# Mutating a minibinder against YjbR

The target is the YjbR protein from Asticcacaulis.

Target sequence: MVDSALVHELVAVLPGAINDSTPERLIFSVRGRGFAWTFMQRDTPKQKRWPNRDVLAVSCPLDHKELLIEAAPDIFFDDAHYRGYPAVLVRLPAISADELANLLARAHAMQLNKPLKPKRPRQ

Starting binder sequence: SEREKLEELLDEFDDKVENGFKSEEEAEALAKRLVEAFVAAGLTKEEFEEINAEMHDEAYETEQSPENEDLVEAVLNFVFSNMMEYFRENQ

Predicted complex (target, then binder):
Amino acid sequence: MVDSALVHELVAVLPGAINDSTPERLIFSVRGRGFAWTFMQRDTPKQKRWPNRDVLAVSCPLDHKELLIEAAPDIFFDDAHYRGYPAVLVRLPAISADELANLLARAHAMQLNKPLKPKRPRQ
Amino acid sequence: SEREKLEELLDEFDDKVENGFKSEEEAEALAKRLVEAFVAAGLTKEEFEEINAEMHDEAYETEQSPENEDLVEAVLNFVFSNMMEYFRENQ
């Protein structure tokens, strides 16, 4: 069963990963881009979000997200907040350490290798 | 240009994330205009997905009331659903 301590261990081996986690929320980035973080859950409309420590959001391409959810819905799922966003929600009690390590490495590589772009014009 | 019109609506979206929608009706109207602008701009699916991710990042990086967060989420879901249908029909 994966817990927060194991997630910290798995991320610690990833080059250039920055750990901005608090006791309540995991927050990992590379090159200023988040690749894994604790899901901020909302159970009812208009409720303030709360950190669900059993669910980790992990960056992944949209087509891969769909494949993961189709293949293993007990592990991977989506939320209306993340629909169309390149991150998948992971149930930490359900995923193996080896599978999570692979997923985190892919998320880290995705963000590390993404071309730098200026922000879209706003003004 | 159509890209400039889209950028103006994206700026409006950012403004409503930061300052709040006045009503559900205002959010619905912006969502419809965004779909029209995305279609008119002639984006590839990949270009749309990148901009859509940036819209989510804006929403995520900005503190919002729970009520406004619900409206912003509805806008994002409406836009994504309609654009995916558009791309499916126009492959």

All structures and outcomes here come from a predictive model, so real binding could differ.

## Round 1: Y to R at position 60, P to R at position 66

With arginines in helices 3 and 4, the design ranks worse than the start. Binder Y60 originally rests against target H81 and Y82, and binder P66 against target K46 and Q47. The mutant cannot be placed reliably on the target. Losing an aromatic ring or bringing positive charge near K46 could each be responsible. The starting design remains the running best.

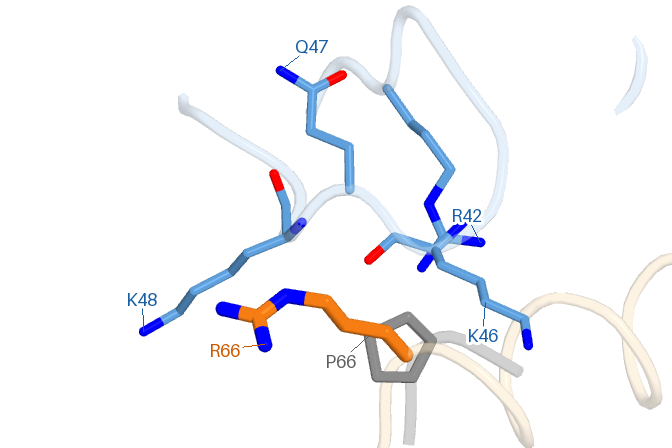
P to R at position 66 near target R42, K46, Q47 and K48, with the old side chain gray, the new one orange and target residues blue. Dashes in these pictures mark polar contacts in a single prediction; the text follows the consensus of the predictions, so the two can differ.

## Round 2: E to Q at position 50, I to L at position 51

These neighboring helix 3 mutations leave the ranking essentially unchanged. Binder E50 forms a salt bridge with target K117, which the neutral glutamine only grazes. Isoleucine and leucine at 51 both just brush target R120. The salt bridge seems to contribute little, and neither mutation is kept.

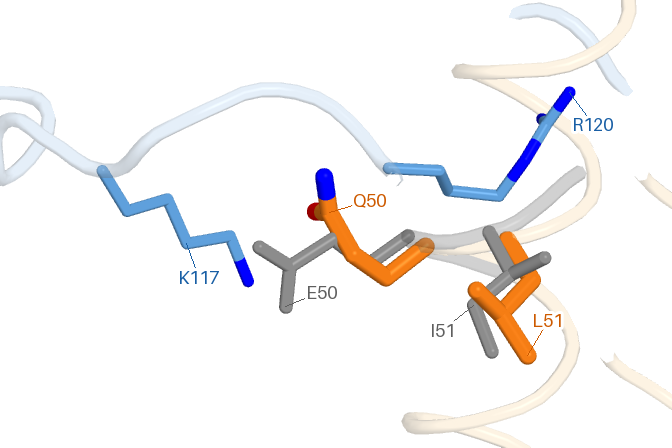
E to Q at position 50 and I to L at position 51, with target K117 and R120.

## Round 3: K to E at position 5

Reversing this charge in helix 1 makes no real difference to predicted affinity. Neither side chain has a lasting contact with the target, so there is little to gain or lose. The binder retains K5.

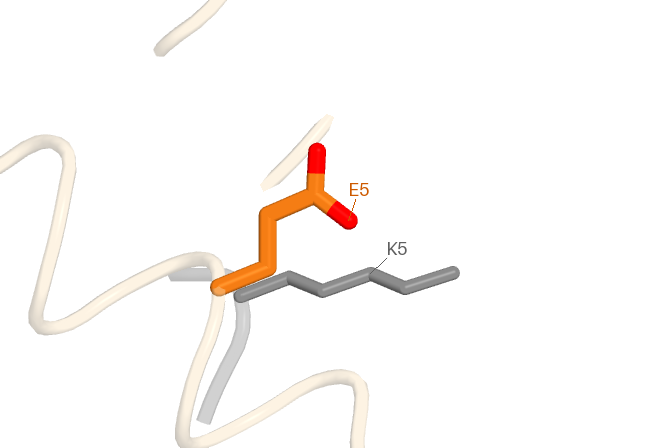
K to E at position 5, with no target residue near enough to draw.

## Round 4: F to W at position 80

Tryptophan at this helix 4 position raises predicted affinity sharply. The phenylalanine lies against target G84, whereas the larger indole also reaches target R83 and the helical residue L62. Glycine leaves the backbone exposed for a flat ring to cover, and the added nonpolar contact probably explains the gain. The W80 design becomes the running best.

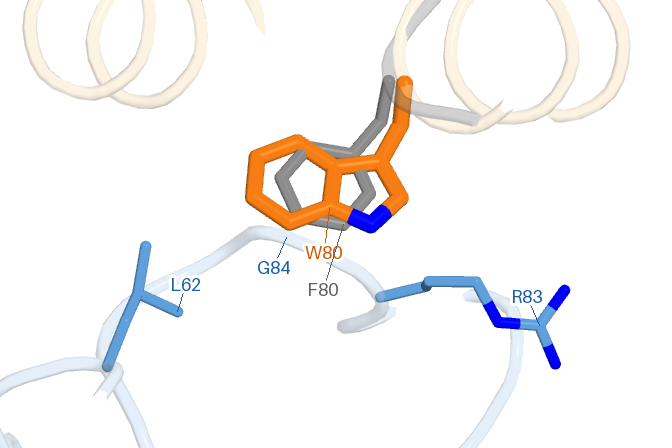
F to W at position 80, with target L62, R83 and G84.

## Round 5: E to N at position 67, E to K at position 69

The design ranks far worse with this helix 4 pair, which is dropped. In the running best, binder E67 leans on target K46, and binder E69 forms salt bridges with target R42 and R49. The mutant has no dependable binding mode. A lysine facing those arginines is the obvious suspect, although removing the acid beside K46 may also matter.

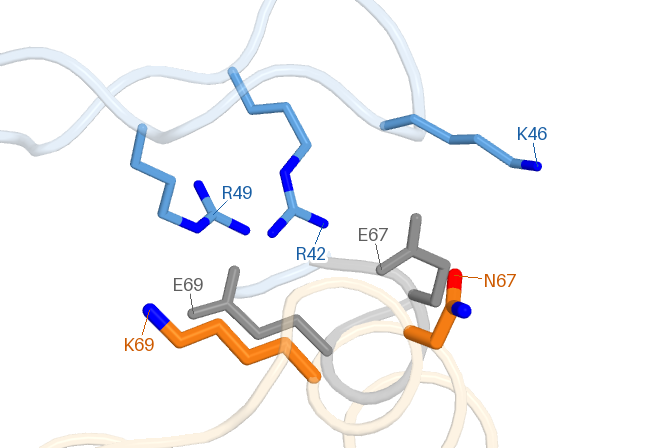
E to N at position 67 and E to K at position 69, with target R42, K46 and R49.

## Round 6: H to Y at position 56, Y to L at position 60

Predicted affinity falls steeply when these helix 3 residues change together. Binder H56 touches target Y85 and hydrogen bonds to the backbone of target R83. Tyrosine bonds to the G84 backbone instead and adds contact with Y82. At binder position 60, leucine still meets target H81, Y82 and Y85, but lacks the tyrosine's ring and its hydrogen bond to the H81 backbone. Either mutation could spoil the fit to this loop, and both are discarded.

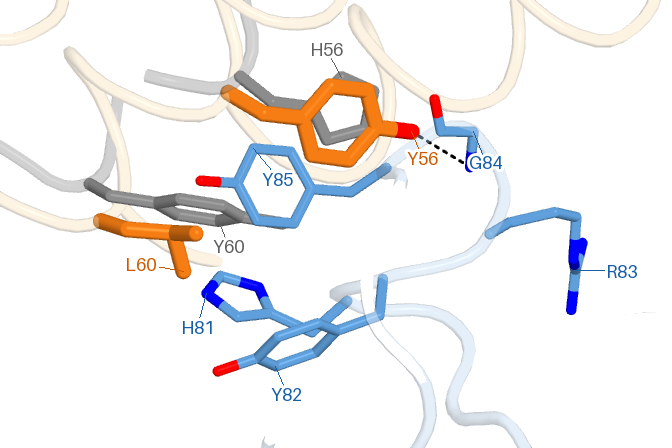
H to Y at position 56 and Y to L at position 60, against target H81 through Y85.

## Round 7: D to E at position 70, W to L at position 80

This pair in helix 4 ranks far below the running best and is not retained. Binder D70 makes a salt bridge with target R42, touches P45 and hydrogen bonds to the K46 backbone, an arrangement that a longer acid might disturb. Leucine at 80 offers much less surface than tryptophan to target L62, R83 and G84. The mutant's placement is too uncertain to show which contacts survive.

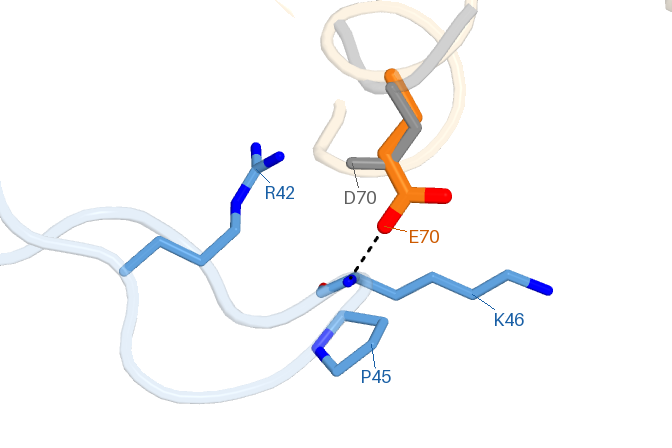
D to E at position 70, with target R42, P45 and K46.

## Round 8: E to Y at position 7

A tyrosine here in helix 1 leaves predicted affinity about level. The glutamate has no persistent partner, while the new ring settles against target P121. Aromatic rings often pair well with proline, but this contact near the end of the target chain brings no evident benefit. Binder E7 stays.

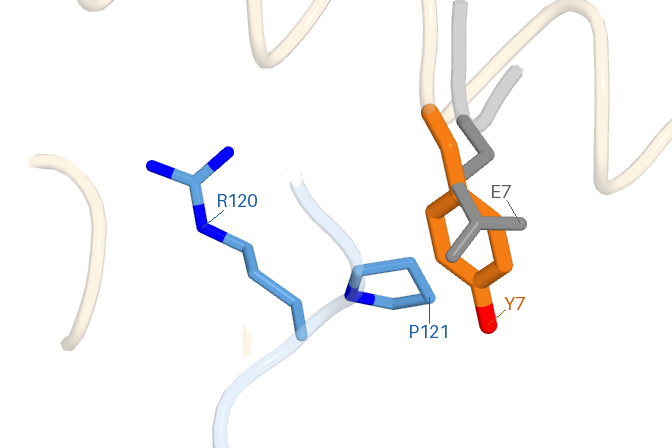
E to Y at position 7, with target R120 and P121.

## Round 9: H to W at position 56, D to V at position 57

These helix 3 mutations bring a large fall in predicted affinity and are set aside. Binder H56 and D57 both contact target Y85, with the histidine hydrogen bonding to the target's R83 backbone and the aspartate to Y85 itself. No convincing complex emerges for the mutant. Tryptophan may be too bulky, while valine's side chain cannot hydrogen bond and suits helices poorly.

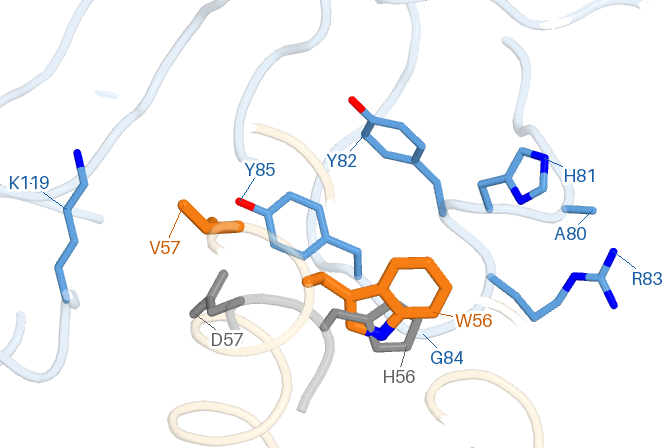
H to W at position 56 and D to V at position 57, with target A80 through Y85 and K119.

## Round 10: E to M at position 28

The ranking hardly moves with methionine in helix 2. Neither residue engages the target consistently, so the added hydrophobic surface has no partner there. The running best is unchanged.

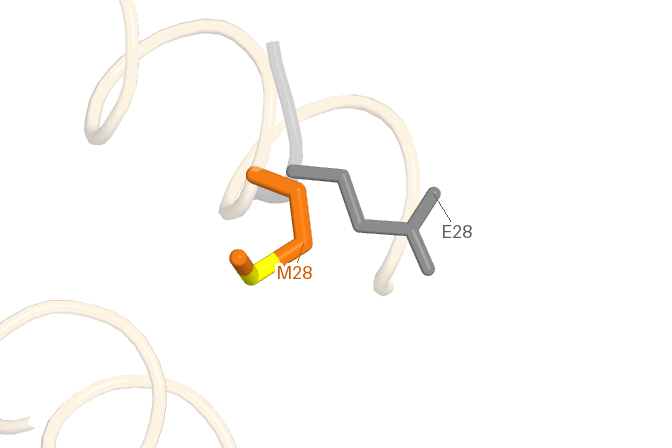
E to M at position 28, with no target residue within drawing range.

## Round 11: D to N at position 11, D to E at position 57

The design with both mutations ranks better and becomes the running best. In helix 1, binder position 11 gives up a salt bridge with target R120 for a glancing contact with P121. In helix 3, binder E57 preserves the aspartate's hydrogen bond and packing with target Y85. These contacts do not explain the gain. Glutamate's greater helix preference may help, but neither mutation is tested alone.

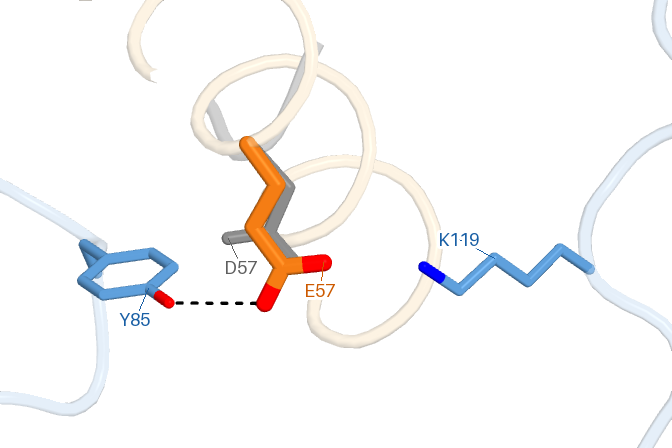
D to E at position 57, with target Y85 and K119.

## Round 12: E to L at position 18, E to R at position 57

Replacing these acids in helices 1 and 3 makes the design rank much worse. Binder E18 has a salt bridge with target R122, whereas leucine finds no regular partner. Binder R57 loses the glutamate's hold on target Y85 and brings its positive charge close to target K114. Both mutations plausibly weaken the match to a basic surface, and a hydrogen bond gained between binder E73 and the target's H81 backbone does not compensate. Both glutamates stay.

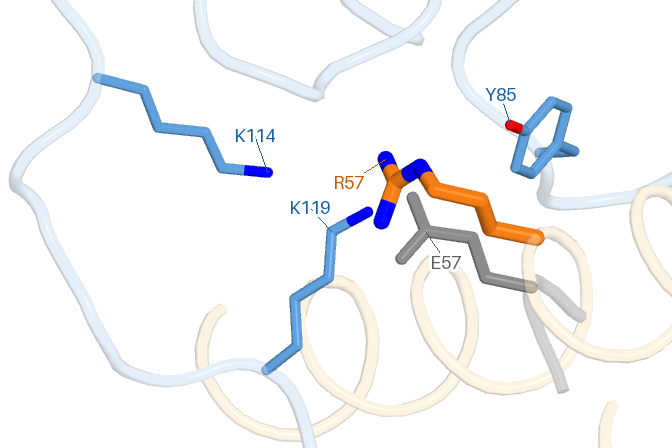
E to R at position 57, with target Y85, K114 and K119.

## Round 13: E to F at position 58, Y to F at position 60

Predicted affinity rises with these two phenylalanines in helix 3, and both are carried forward. Binder position 58 trades a salt bridge with target R122 for packing against it, a contact that suits an aromatic ring and an arginine. Binder F60 still nestles against target H81, Y82 and Y85 without the hydrogen bond to the H81 backbone, so the hydroxyl appears dispensable. Binder E50 also regains its salt bridge with target K117. The credit cannot be divided between the mutations.

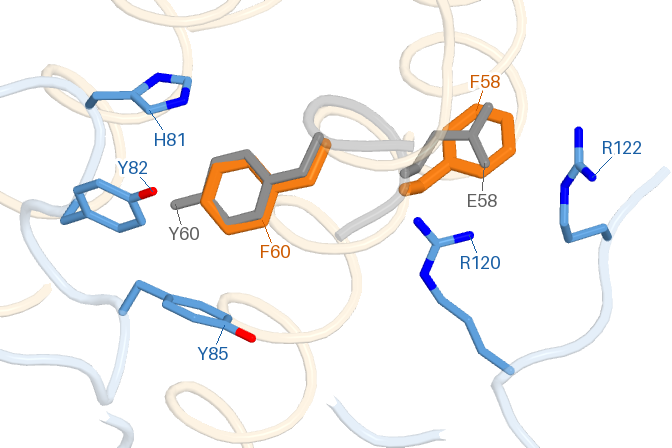
E to F at position 58 and Y to F at position 60, with target H81, Y82, Y85, R120 and R122.

## Round 14: F to V at position 60

Valine at this helix 3 position ranks far worse, so the binder keeps F60. The ring spans target H81, Y82 and Y85, while the short valine scarcely reaches H81. A potentially repulsive approach of binder E73 to target D79 disappears, without rescuing the design. As a lone mutation, this is good evidence that the aromatic cluster favors a large partner.

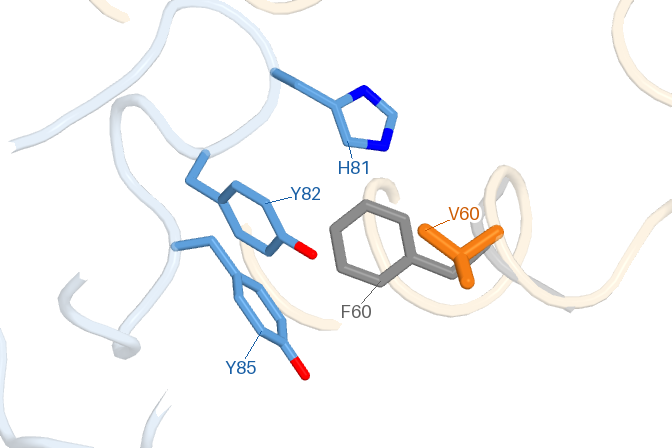
F to V at position 60, with target H81, Y82 and Y85.

## Round 15: P to Y at position 66, W to M at position 80

Predicted affinity drops a long way with these helix 4 mutations, and neither is kept. Binder P66 touches target K46 and hydrogen bonds through its backbone to R42. Tyrosine spreads along target K46, Q47 and K48 but loses that bond. Binder M80 retains only target G84, giving up L62 and R83, which is a likely cost given round 4. New contacts of binder D14 with target R122 and binder D70 with target P45 do not offset the losses.

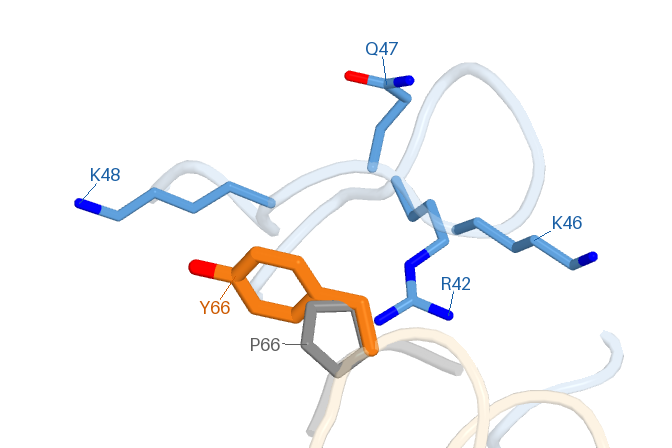
P to Y at position 66, with target R42, K46, Q47 and K48.

## Round 16: N to Q at position 11, E to Q at position 49

With glutamines in helices 1 and 3, the design ranks about the same. In the running best, binder N11 now lies against target Q123, while glutamine only skims target P121 through Q123. Binder position 49 contacts target L62 as either residue, suggesting that its charge matters little. Neither mutation is adopted.

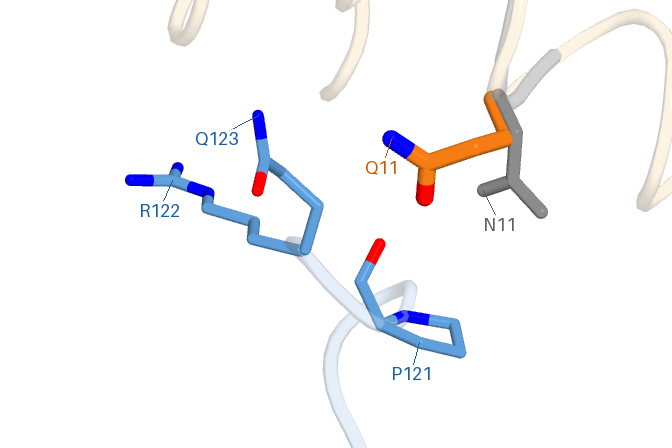
N to Q at position 11, with target P121, R122 and Q123.

## Round 17: A to Q at position 53, F to W at position 60

Enlarging these helix 3 residues leaves predicted affinity much as it was. Binder Q53 extends alanine's contact with target Y85 to P86. Binder W60 keeps target H81, Y82 and Y85 and adds a hydrogen bond to H81. Elsewhere, binder E73 also bonds to H81, while binder E61 loses a salt bridge with target K119. Gains and losses may cancel, and the running best stands.

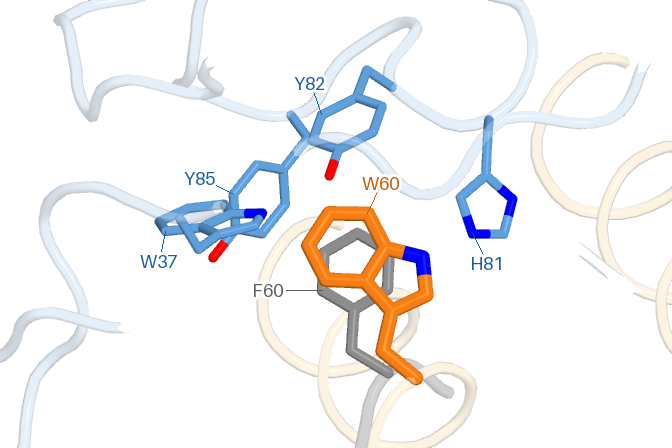
F to W at position 60, with target W37, H81, Y82 and Y85.

## The resulting design

The overall best is the design from round 13, which ranks far better than the start and has a confidently predicted interface. It carries D to N at position 11, D to E at position 57, E to F at position 58, Y to F at position 60 and F to W at position 80.

Final binder sequence: SEREKLEELLNEFDDKVENGFKSEEEAEALAKRLVEAFVAAGLTKEEFEEINAEMHEFAFETEQSPENEDLVEAVLNFVWSNMMEYFRENQ

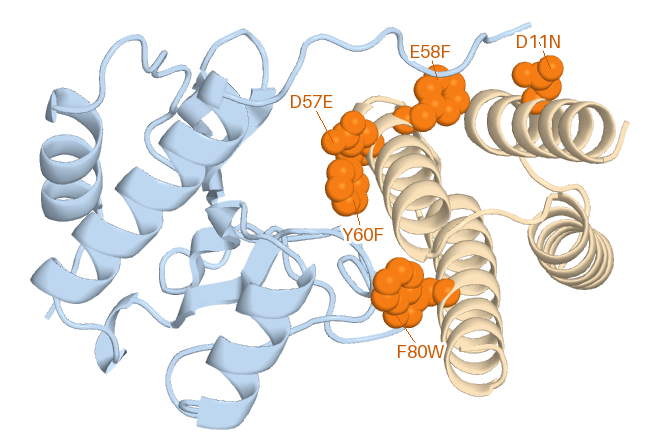
The final complex, with the target pale blue, the binder pale orange and the side chains that differ from the start as orange spheres.

## What YjbR wants from a binder

The predictions favor aromatic rings against the target loop from H81 to Y85. The clearest cases are tryptophan at binder position 80, covering target L62, R83 and G84, and a ring at position 60, meeting target H81, Y82 and Y85. Phenylalanine serves well at 60, and tyrosine and tryptophan appear tolerated. Every design with a nonaromatic residue at either position ranks worse.

Along the same loop, the favored binders keep H56 bonding to the target's R83 backbone and an acid at 57 bonding to target Y85. Around it, acids meet basic residues: binder E69 and D70 face target R42, binder E69 also reaches R49, and binder D14 and E18 meet target R122, which also accommodates binder F58. Evidence for these positions comes from paired mutations or contacts alone, so it is less secure.

The predictions argue against positive charge at binder positions 57, 66 and 69 and bulkier rings at 56, again from paired mutations. They offer little reward for changing positions 5 and 28, which lie away from the interface, or for adding a peripheral contact at position 7.